# Antibody Fv designs against cytochrome c6

A lysine, set between a glycine and a methionine in a surface loop of bacterial cytochrome c6, lay within reach of both chains of the starting Fv. All structures here were computed, and every statement about binding came from a prediction, not a measurement.

Target: MNRMIRIGVAATLALSASVAMAQAGADTYKSKCAMCHGADGLAQTGAGKAMKVPSVKDFKPGDDLIAITTDGKGKMPSYKGKLTDPQIKEVVSYLKSLGK

Starting Fv: VH: QVQLQESGPGLVAPSQSLSITCTVSGFSLTSYDVNWVRQPPGKGLEWLGMIDYDGETDYNSALKSRLSISKDNSKSQVFLKMNSLHTDDTARYYCARSRNIGIDYWGQGTTLTVSS VL: DIVLTQSPASLSASVGETVTITCRASGNIYFFLAWYQQKQGKSPQLLVYYASNLADGVPSRFSGSGSGTQYSLKINSLQPDDFGSYYCQHSTHDTSTFGGGTKLEIK

The two are predicted to dock like this:
């Protein structure tokens, strides 16, 4: 009884944590990235066009997106000290999902 | 440490051309953009143009027909050329590094005087 | 081209005062705004980038804010070292422009 209840509770908590992490990536993207990259990652916003931001579909295959987000590149800002390492990983994972 | 140093002719006659070399150290020209900015005596800052980490250039639209920016990544040098000099081009000329929109390191600048 | 209008053009203030300098853009610049300090005879120094991010080594009494076409630099508790000229700069649409500058003088 208690062992099965604890297993069921752990599985529910793990699924809830995964949903919360996916939502955190989407929320961070909306608040920090979407003005330039667009909600769809295609960079067709006013800011995206003004800064010639590449579409997520046109990213260079060898680019380290986590390093670029952390350190910045060209006119892409650095998020070092503005987002935590887990937040950067979450938002990059979300951005990649937009390119699929 | 990050350093930028301008080297130019100092004095040039009207109608001639300006060439200034910016030599950089402490960073790679393949990782950062370099801007050119000038300041006439007693006046404000004027952006002239930039060359980005990929070698693409942008220019001040009012001066674009007279400006050329290029670089040699292996020599850590950025070049500004300006044709058809006028006395109004008398200024201190800076090269300056940027990433993240902000220009975070500036050279000390070199003075150009355009006079007969 | 986007024009930046700085206000005021000059400002006198005392040590310990708080001042605000404004920069108005003729079109949306989407937070792509920087602030610089220039002391007489020296190269400019970056204070703020992306409208509100403080550059490394800049005291926390400096702050930037704004969005769209309206941006401000605030200096709390002025120090003697803060006197000089201040410039805003935008970088959008493959070009860049500086504001006309604000000269901050000791009263």
């Amino acid at each position: 009884m208690n062992r099965m209840i604890r297993i069921g509770v752990a599985a529910t908590l793990a699924l809830s944590a995964s949903v919360a992490m996916a939502q955190a990536g989407a929320d961070t993207y909306k608040s920090k990235c979407a003005m330039c990259h667009g909600a769809d990652g295609l960079a067709q916003t006013g800011a995206g066009k003004a800064m010639k931001v590449p579409s997520v579909k046109d990213f260079k295959p060898g680019d380290d997106l986590i390093a670029i987000t952390t350190d910045g590149k060209g006119k892409m800002p650095s998020y070092k000290g503005k987002l935590t390492d887990p937040q950067i990983k979450e938002v990059v994972s979300y951005l990649k999902s937009l390119g699929k | 440490q990050v350093q930028l140093q301008e080297s130019g002719p100092g004095l040039v006659a009207p109608s001639q051309s300006l060439s200034i070399t910016c030599t950089v150290s402490g960073f790679s020209l393949t990782s950062y953009d370099v801007n050119w900015v000038r300041q006439p005596p007693g006046k404000g800052l004027e952006w002239l143009g930039m060359i980005d980490y990929d070698g693409e250039t942008d220019y001040n639209s009012a001066l674009k027909s007279r400006l050329s920016i290029s670089k040699d990544n292996s020599k850590s040098q950025v070049f500004l050329k300006m044709n058809s000099l006028h006395t109004d081009d008398t200024a201190r000329y800076y090269c300056a590094r940027s990433r993240n929109i902000g220009i975070d390191y500036w050279g000390q600048g070199t003075t150009l005087t355009v006079s007969s | 081209d986007i024009v930046l209008t700085q206000s005021p053009a000059s400002l006198s203030a005392s040590v310990g005062e708080t001042v605000t300098i404004t920069c108005r853009a003729s079109g949306n610049i989407y937070f792509f705004l920087a602030w610089y300090q220039q002391k007489q005879g020296k190269s400019p120094q970056l204070l703020v980038y992306y409208a509100s991010n403080l550059a490394d080594g800049v005291p926390s009494r400096f702050s930037g804010s704004g969005s769209g076409t309206q941006y401000s630099l605030k200096i709390n508790s002025l120090q003697p070292d803060d006197f000089g000229s201040y410039y805003c700069q935008h970088s959008t649409h493959d070009t860049s422009t500086f504001g006309g500058g604000t000269k901050l003088e000791i009263k």

Antibody residues carry VH or VL and are numbered sequentially along each chain, and unprefixed residues belong to the target. VH initially covered the loop around that lysine, Lys75, while VL covered a helical patch including Met35, Ala47, Ala50 and Met51. Each design was made from, and compared with, the best so far, called the template.

## VH Gly99 and Asp100

With glycine in place of VH Arg99 and aspartate in place of VH Asn100, predicted affinity fell sharply. These CDR-H3 residues had lain against Lys73, Gly74 and Pro77 and hydrogen-bonded to the backbone of Asp71, Gly74 and Ser78. No reliable pose emerged, and the two effects could not be separated.

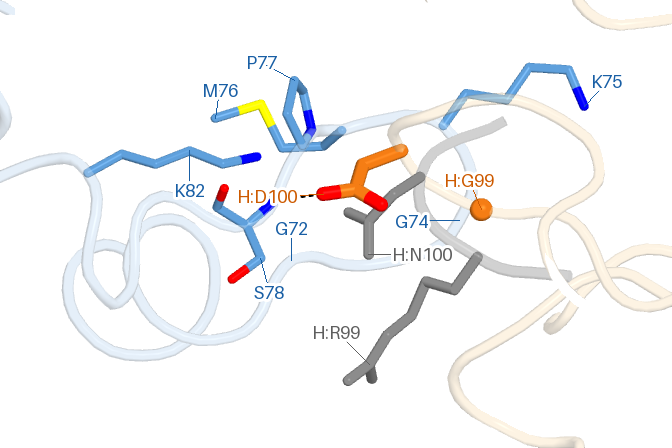
VH Gly99 and Asp100 near target Gly74, Pro77 and Ser78, with old side chains gray, new ones orange and target residues blue. In every panel, a dashed line is a polar contact in that particular model; some don't hold up in repeat predictions, and the text doesn't count them.

## VH Ser33

Serine in place of VH Asp33 made binding less likely, by the model. This CDR-H1 aspartate had only grazed Gly74, and the new pose was uncertain. Its charge may have suited the lysine-rich loop, though the contacts did not show this.

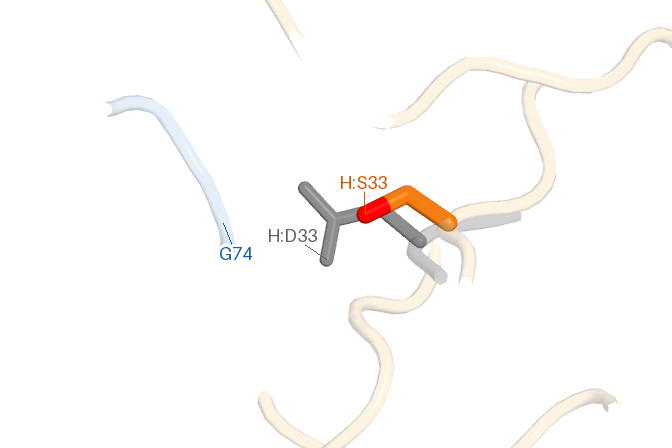
Serine in place of VH Asp33, beside target Gly74.

## VL Met30 and Val32

Methionine in place of VL Tyr30, with valine in place of VL Phe32, greatly decreased predicted affinity. In CDR-L1, the tyrosine had covered Met35, Gly46, Ala47 and Ala50, and the phenylalanine Cys36 and Met51. The complex could not be modelled confidently, perhaps because this nonpolar patch needed broad rings.

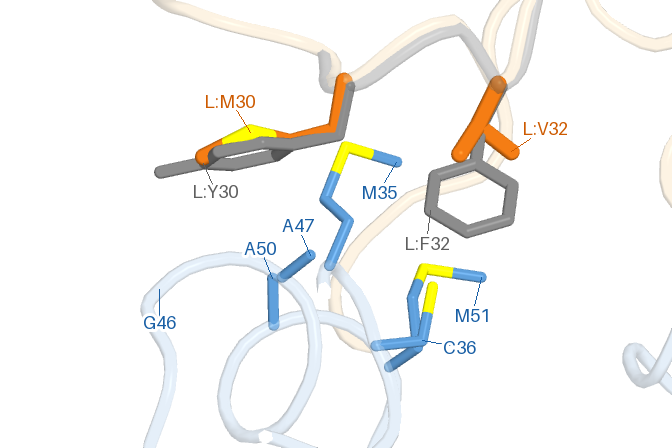
VL Met30 and Val32, overlaid on the template's pose near target Met35, Cys36 and Met51.

## VH Ser33, VL Gln30 and Leu50

A design with serine in place of VH Asp33, glutamine in place of VL Tyr30 and leucine in place of VL Tyr50 was much less likely to bind, by the model. It repeated the unfavorable serine, removed a ring from the helical patch, and lost the CDR-L2 tyrosine that had met Pro77 and the Lys75 backbone. No dependable pose remained.

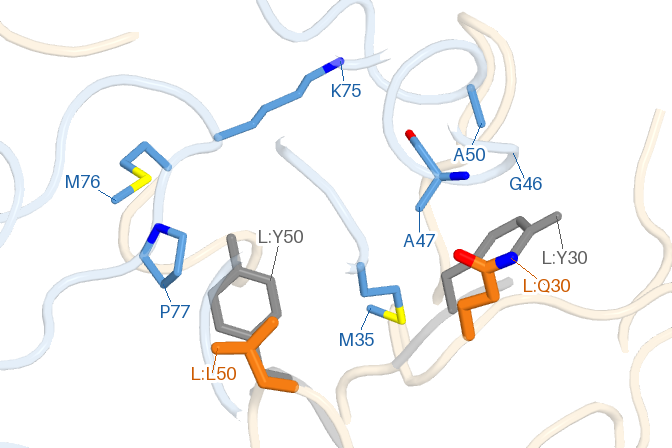
VL Gln30 and Leu50, overlaid on the template's pose near target Ala47, Lys75 and Pro77.

## VH Leu98

Leucine in place of VH Ser98 greatly increased predicted affinity. The CDR-H3 serine had made no lasting contact, whereas leucine rested against Lys75, probably burying the lysine's hydrocarbon stem. VH Ser31 gained a backbone hydrogen bond to Gly74, and VL His93 reached Met51 and Lys52. Hydrogen bonds from VH Arg99 to Asp71, VH Asn100 to Gly74 and VL Tyr50 to Lys75 disappeared. This design became the template.

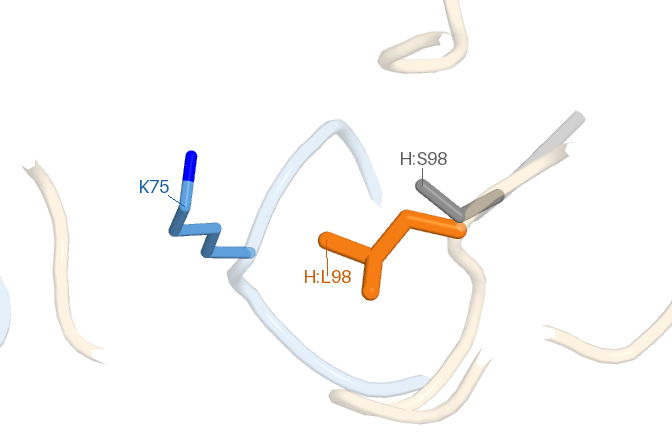
Leucine in place of VH Ser98, beside target Lys75.

## VH His100

Predicted affinity dropped steeply with histidine in place of VH Asn100. Like asparagine, it touched Pro77 and hydrogen-bonded to the Ser78 backbone, and VH Arg99 even regained its bond to Asp71. The contacts left the decline unexplained.

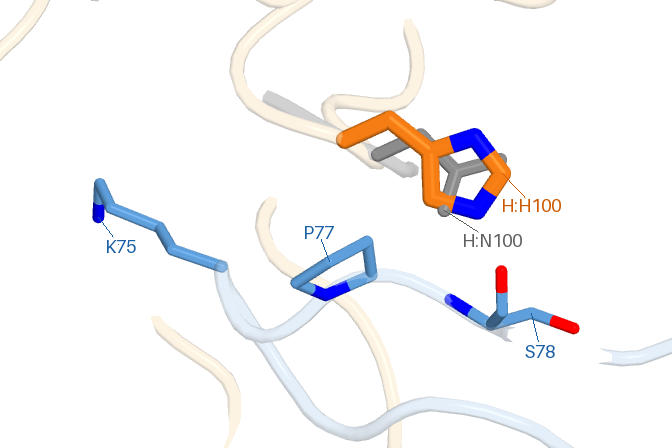
Histidine in place of VH Asn100, near target Lys75, Pro77 and Ser78.

## VH His99 and VL Asp92

Histidine in place of VH Arg99, with aspartate in place of VL Thr92, increased predicted affinity. Histidine only skimmed Asp71 and Ser78, as arginine had, while the CDR-L3 aspartate firmed up a faint contact with Ala50. VL Tyr49 gained a hydrogen bond to Lys82, and VL His93 lost one to Lys75. Both replacements made the Fv less positive, which may have suited a lysine-rich site, and both were carried forward.

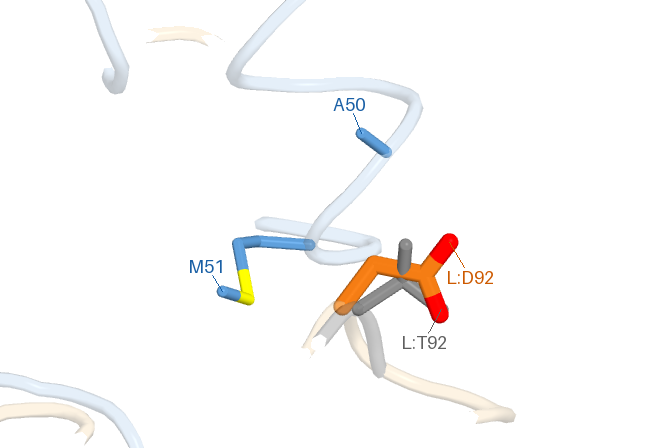
Aspartate in place of VL Thr92, near target Ala50 and Met51.

## VH Leu101, VL His49 and Phe50

With leucine in place of VH Ile101, histidine in place of VL Tyr49 and phenylalanine in place of VL Tyr50, the model rated binding more likely. Isoleucine had been touching Met51, but the CDR-H3 leucine lay against Lys75, which VL His93 now also reached. Framework VL His49 gave up the Lys82 bond, and VL Phe50 merely brushed Met35. Altered packing around Lys75 may have helped, though no replacement was isolated. All three entered the template.

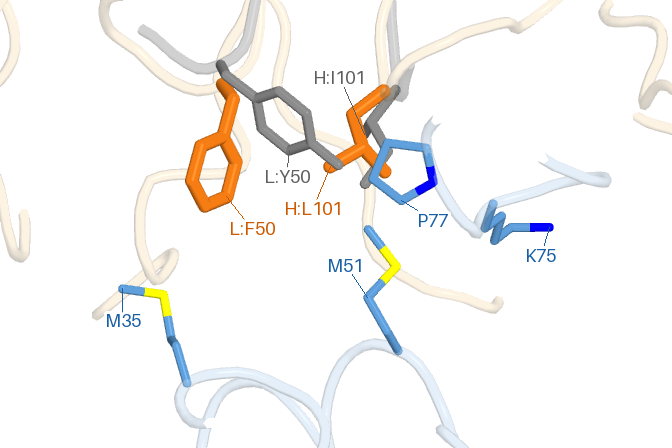
VH Leu101 and VL Phe50 near target Met35, Met51, Lys75 and Pro77.

## VL Thr92 and Ala93

Threonine in place of VL Asp92 and alanine in place of VL His93 left predicted affinity about level. Threonine still touched Ala50, and alanine kept the backbone hydrogen bond to Ala50 and the contacts with Met51 and Lys52. A backbone bond to Lys75 took over from histidine's packing there, suggesting that this stretch relied largely on its main chain. The template was retained.

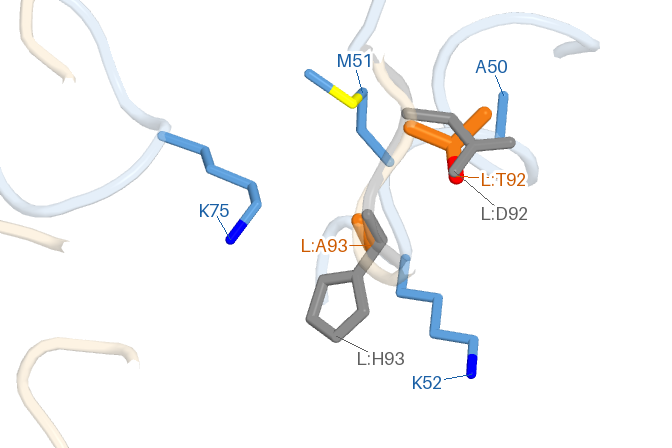
VL Thr92 and Ala93 near target Ala50, Met51, Lys52 and Lys75.

## VH Glu33 and His100, VL Val92

Glutamate in place of VH Asp33, histidine in place of VH Asn100 and valine in place of VL Asp92 sharply decreased predicted affinity. VH Asp33 had by now formed a salt bridge with Lys75, which the longer glutamate scarcely touched. Histidine lost the Ser78 hydrogen bond. Valine added contact with Met51, but VL His93 left Met51, Lys52 and Lys75. The histidine, already costly alone, could have explained much of the drop.

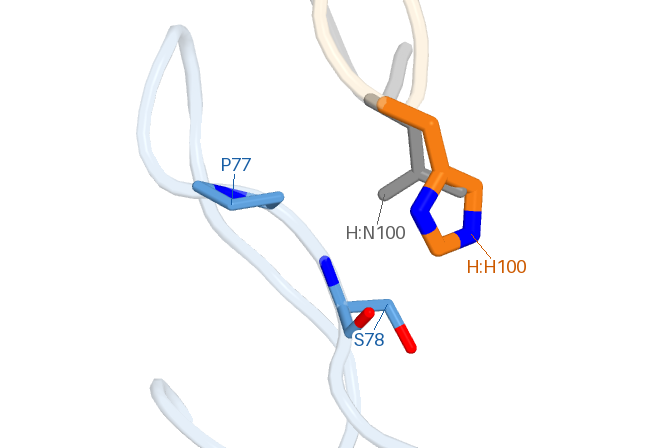
Histidine in place of VH Asn100, beside target Pro77 and Ser78.

## VH Ser30, Asn31 and Phe53

Serine in place of VH Thr30, asparagine in place of VH Ser31 and phenylalanine in place of VH Tyr53 made no real difference to predicted affinity. VH Ser30 stayed marginal at Lys73, and VH Asn31 kept the backbone bond to Gly74. In CDR-H2, phenylalanine covered Lys73 and Gly74 as tyrosine had, so the hydroxyl seemed dispensable. The template stood.

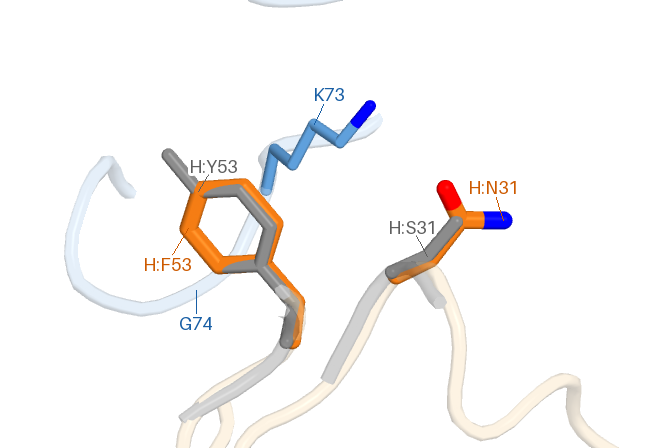
VH Asn31 and Phe53 beside target Lys73 and Gly74.

## VH Ala31 and Ile101, VL Arg30

Alanine in place of VH Ser31, isoleucine in place of VH Leu101 and arginine in place of VL Tyr30 made binding far less likely, by the model. Alanine preserved the Gly74 bond, but isoleucine hardly reached Lys75. Arginine still lay on Gly46 and Ala47, while VL Phe32 lost Cys36 and VL His93 lost Lys75. Looser packing, a charge on the nonpolar patch, or both may have been responsible.

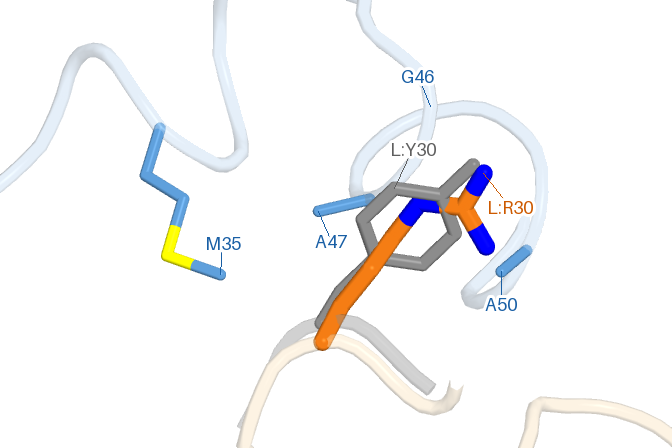
Arginine in place of VL Tyr30, near target Met35, Gly46, Ala47 and Ala50.

## VH Ile53, VL Tyr32 and Tyr50

Predicted affinity decreased with isoleucine in place of VH Tyr53 and tyrosine in place of both VL Phe32 and VL Phe50. Isoleucine still met Lys73 and Gly74, and VL Tyr50 remained peripheral. VL Tyr32 hydrogen-bonded to the Ala47 backbone but left Cys36. VH Leu101 and VL His93 both lost Lys75, possibly outweighing the new bond.

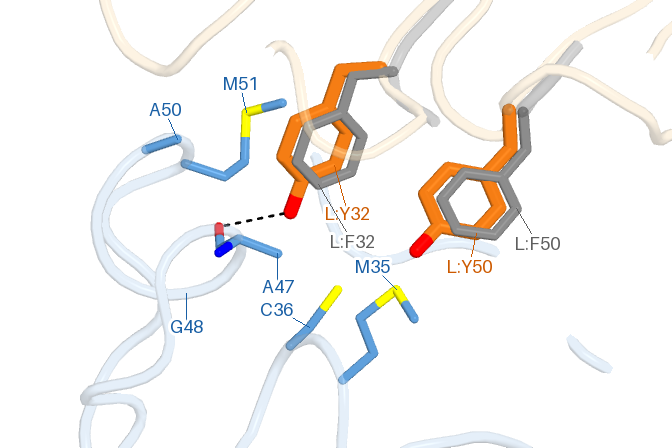
VL Tyr32 and Tyr50 near target Met35, Cys36, Ala47 and Met51.

## VH Arg53

Arginine in place of VH Tyr53 caused a large decrease in predicted affinity. It kept Lys73 but lost Gly74, and the VH Ser31 bond to Gly74 and the VH Asp33 salt bridge to Lys75 vanished too. A flexible cation among lysines probably supported this loop less well than a neutral ring.

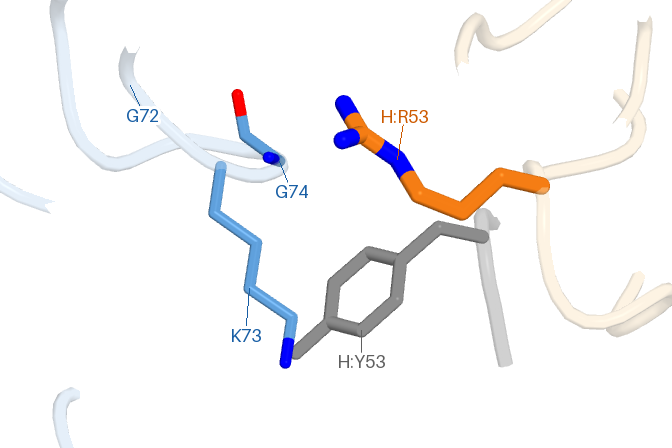
Arginine in place of VH Tyr53, near target Gly72, Lys73 and Gly74.

## VH Gly31 and Phe101

With glycine in place of VH Ser31 and phenylalanine in place of VH Leu101, binding was about as likely as before, by the model. The Gly74 backbone bond survived without a side chain. Phenylalanine exchanged Lys75 for Met51 and Pro77, apparently a fair trade, though VL Phe32 lost Cys36. Neither replacement was kept.

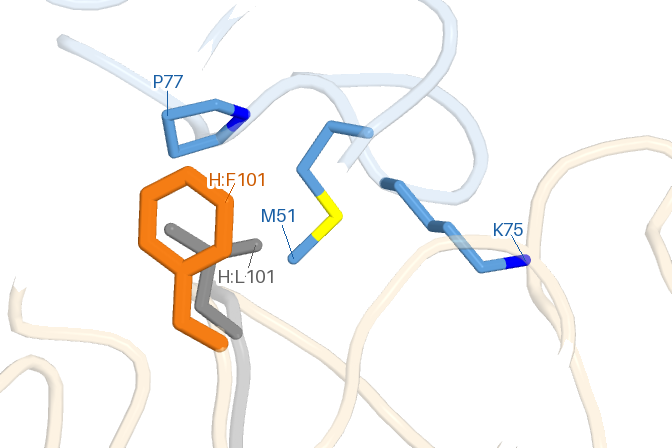
Phenylalanine in place of VH Leu101, near target Met51, Lys75 and Pro77.

## VH Lys53, VL Glu50 and Leu92

Lysine in place of VH Tyr53, glutamate in place of VL Phe50 and leucine in place of VL Asp92 lowered predicted affinity markedly. The lysine retained Lys73 and Gly74 but came close to Lys60, a likely repulsion. Glutamate only grazed Pro77 and Lys82, and leucine met Met51 instead of Ala50. VH Leu98 also lost Lys75, so several causes were plausible.

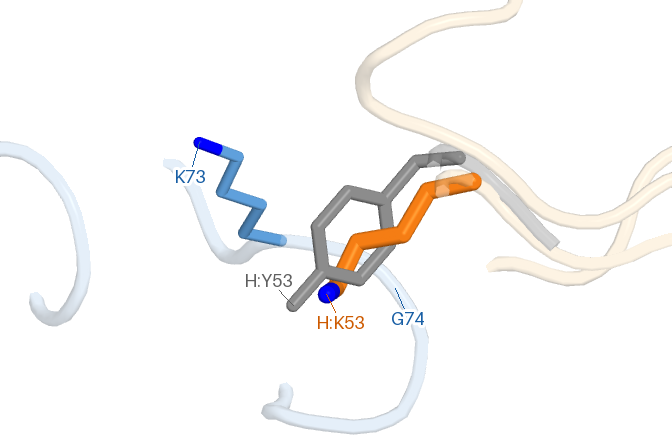
Lysine in place of VH Tyr53, beside target Lys73 and Gly74.

## VH Met100

Methionine in place of VH Asn100 left the Fv much less likely to bind, by the model. It lay against Pro77 and Ser78 but could not reproduce the amide's hydrogen bond, and the VL Asp94 salt bridge to Lys52 also broke. Since histidine had fared poorly even with the Ser78 bond intact, asparagine's compact shape probably mattered too.

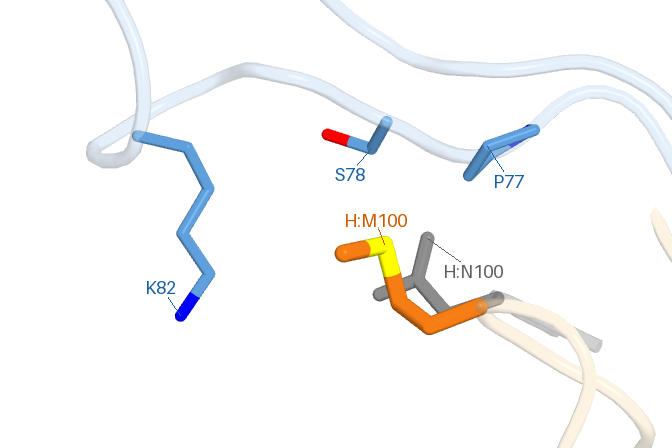
Methionine in place of VH Asn100, near target Pro77, Ser78 and Lys82.

## What the predictions favored

The best design carried VH Leu98, His99 and Leu101 with VL His49, Phe50 and Asp92. Its interface was confidently modelled, and its predicted affinity was far above that of the starting Fv.

Final Fv: VH: QVQLQESGPGLVAPSQSLSITCTVSGFSLTSYDVNWVRQPPGKGLEWLGMIDYDGETDYNSALKSRLSISKDNSKSQVFLKMNSLHTDDTARYYCARLHNLGIDYWGQGTTLTVSS VL: DIVLTQSPASLSASVGETVTITCRASGNIYFFLAWYQQKQGKSPQLLVHFASNLADGVPSRFSGSGSGTQYSLKINSLQPDDFGSYYCQHSDHDTSTFGGGTKLEIK

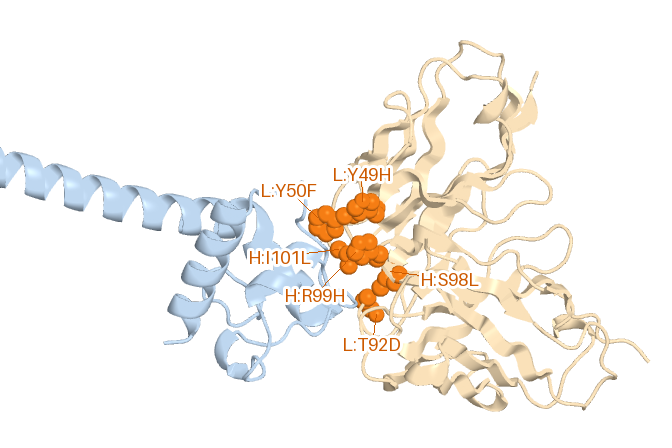
The final complex, with the target pale blue, the Fv pale orange and side chains that differ from the start as orange spheres.

The predictions favored surrounding Lys75 with nonpolar side chains, above all VH Leu98, and pairing its charge with VH Asp33. Leucine or phenylalanine suited VH position 101. They also favored an aromatic ring at VH position 53 over Lys73 and Gly74, asparagine at VH position 100 beside Ser78, and the rings of VL Tyr30 and Phe32 on the helical patch. VH Asp54 and VL Asp94 paired with Lys60 and Lys52, but were never varied. VH position 31 and VL position 93 hydrogen-bonded through their backbones and tolerated other side chains.

The changes to avoid, by the model, were a positive charge at VH position 53, a bulkier residue at VH position 100 and loss of VH Asp33. Removing the CDR-L1 rings also looked unfavorable, although that was only tried in combinations.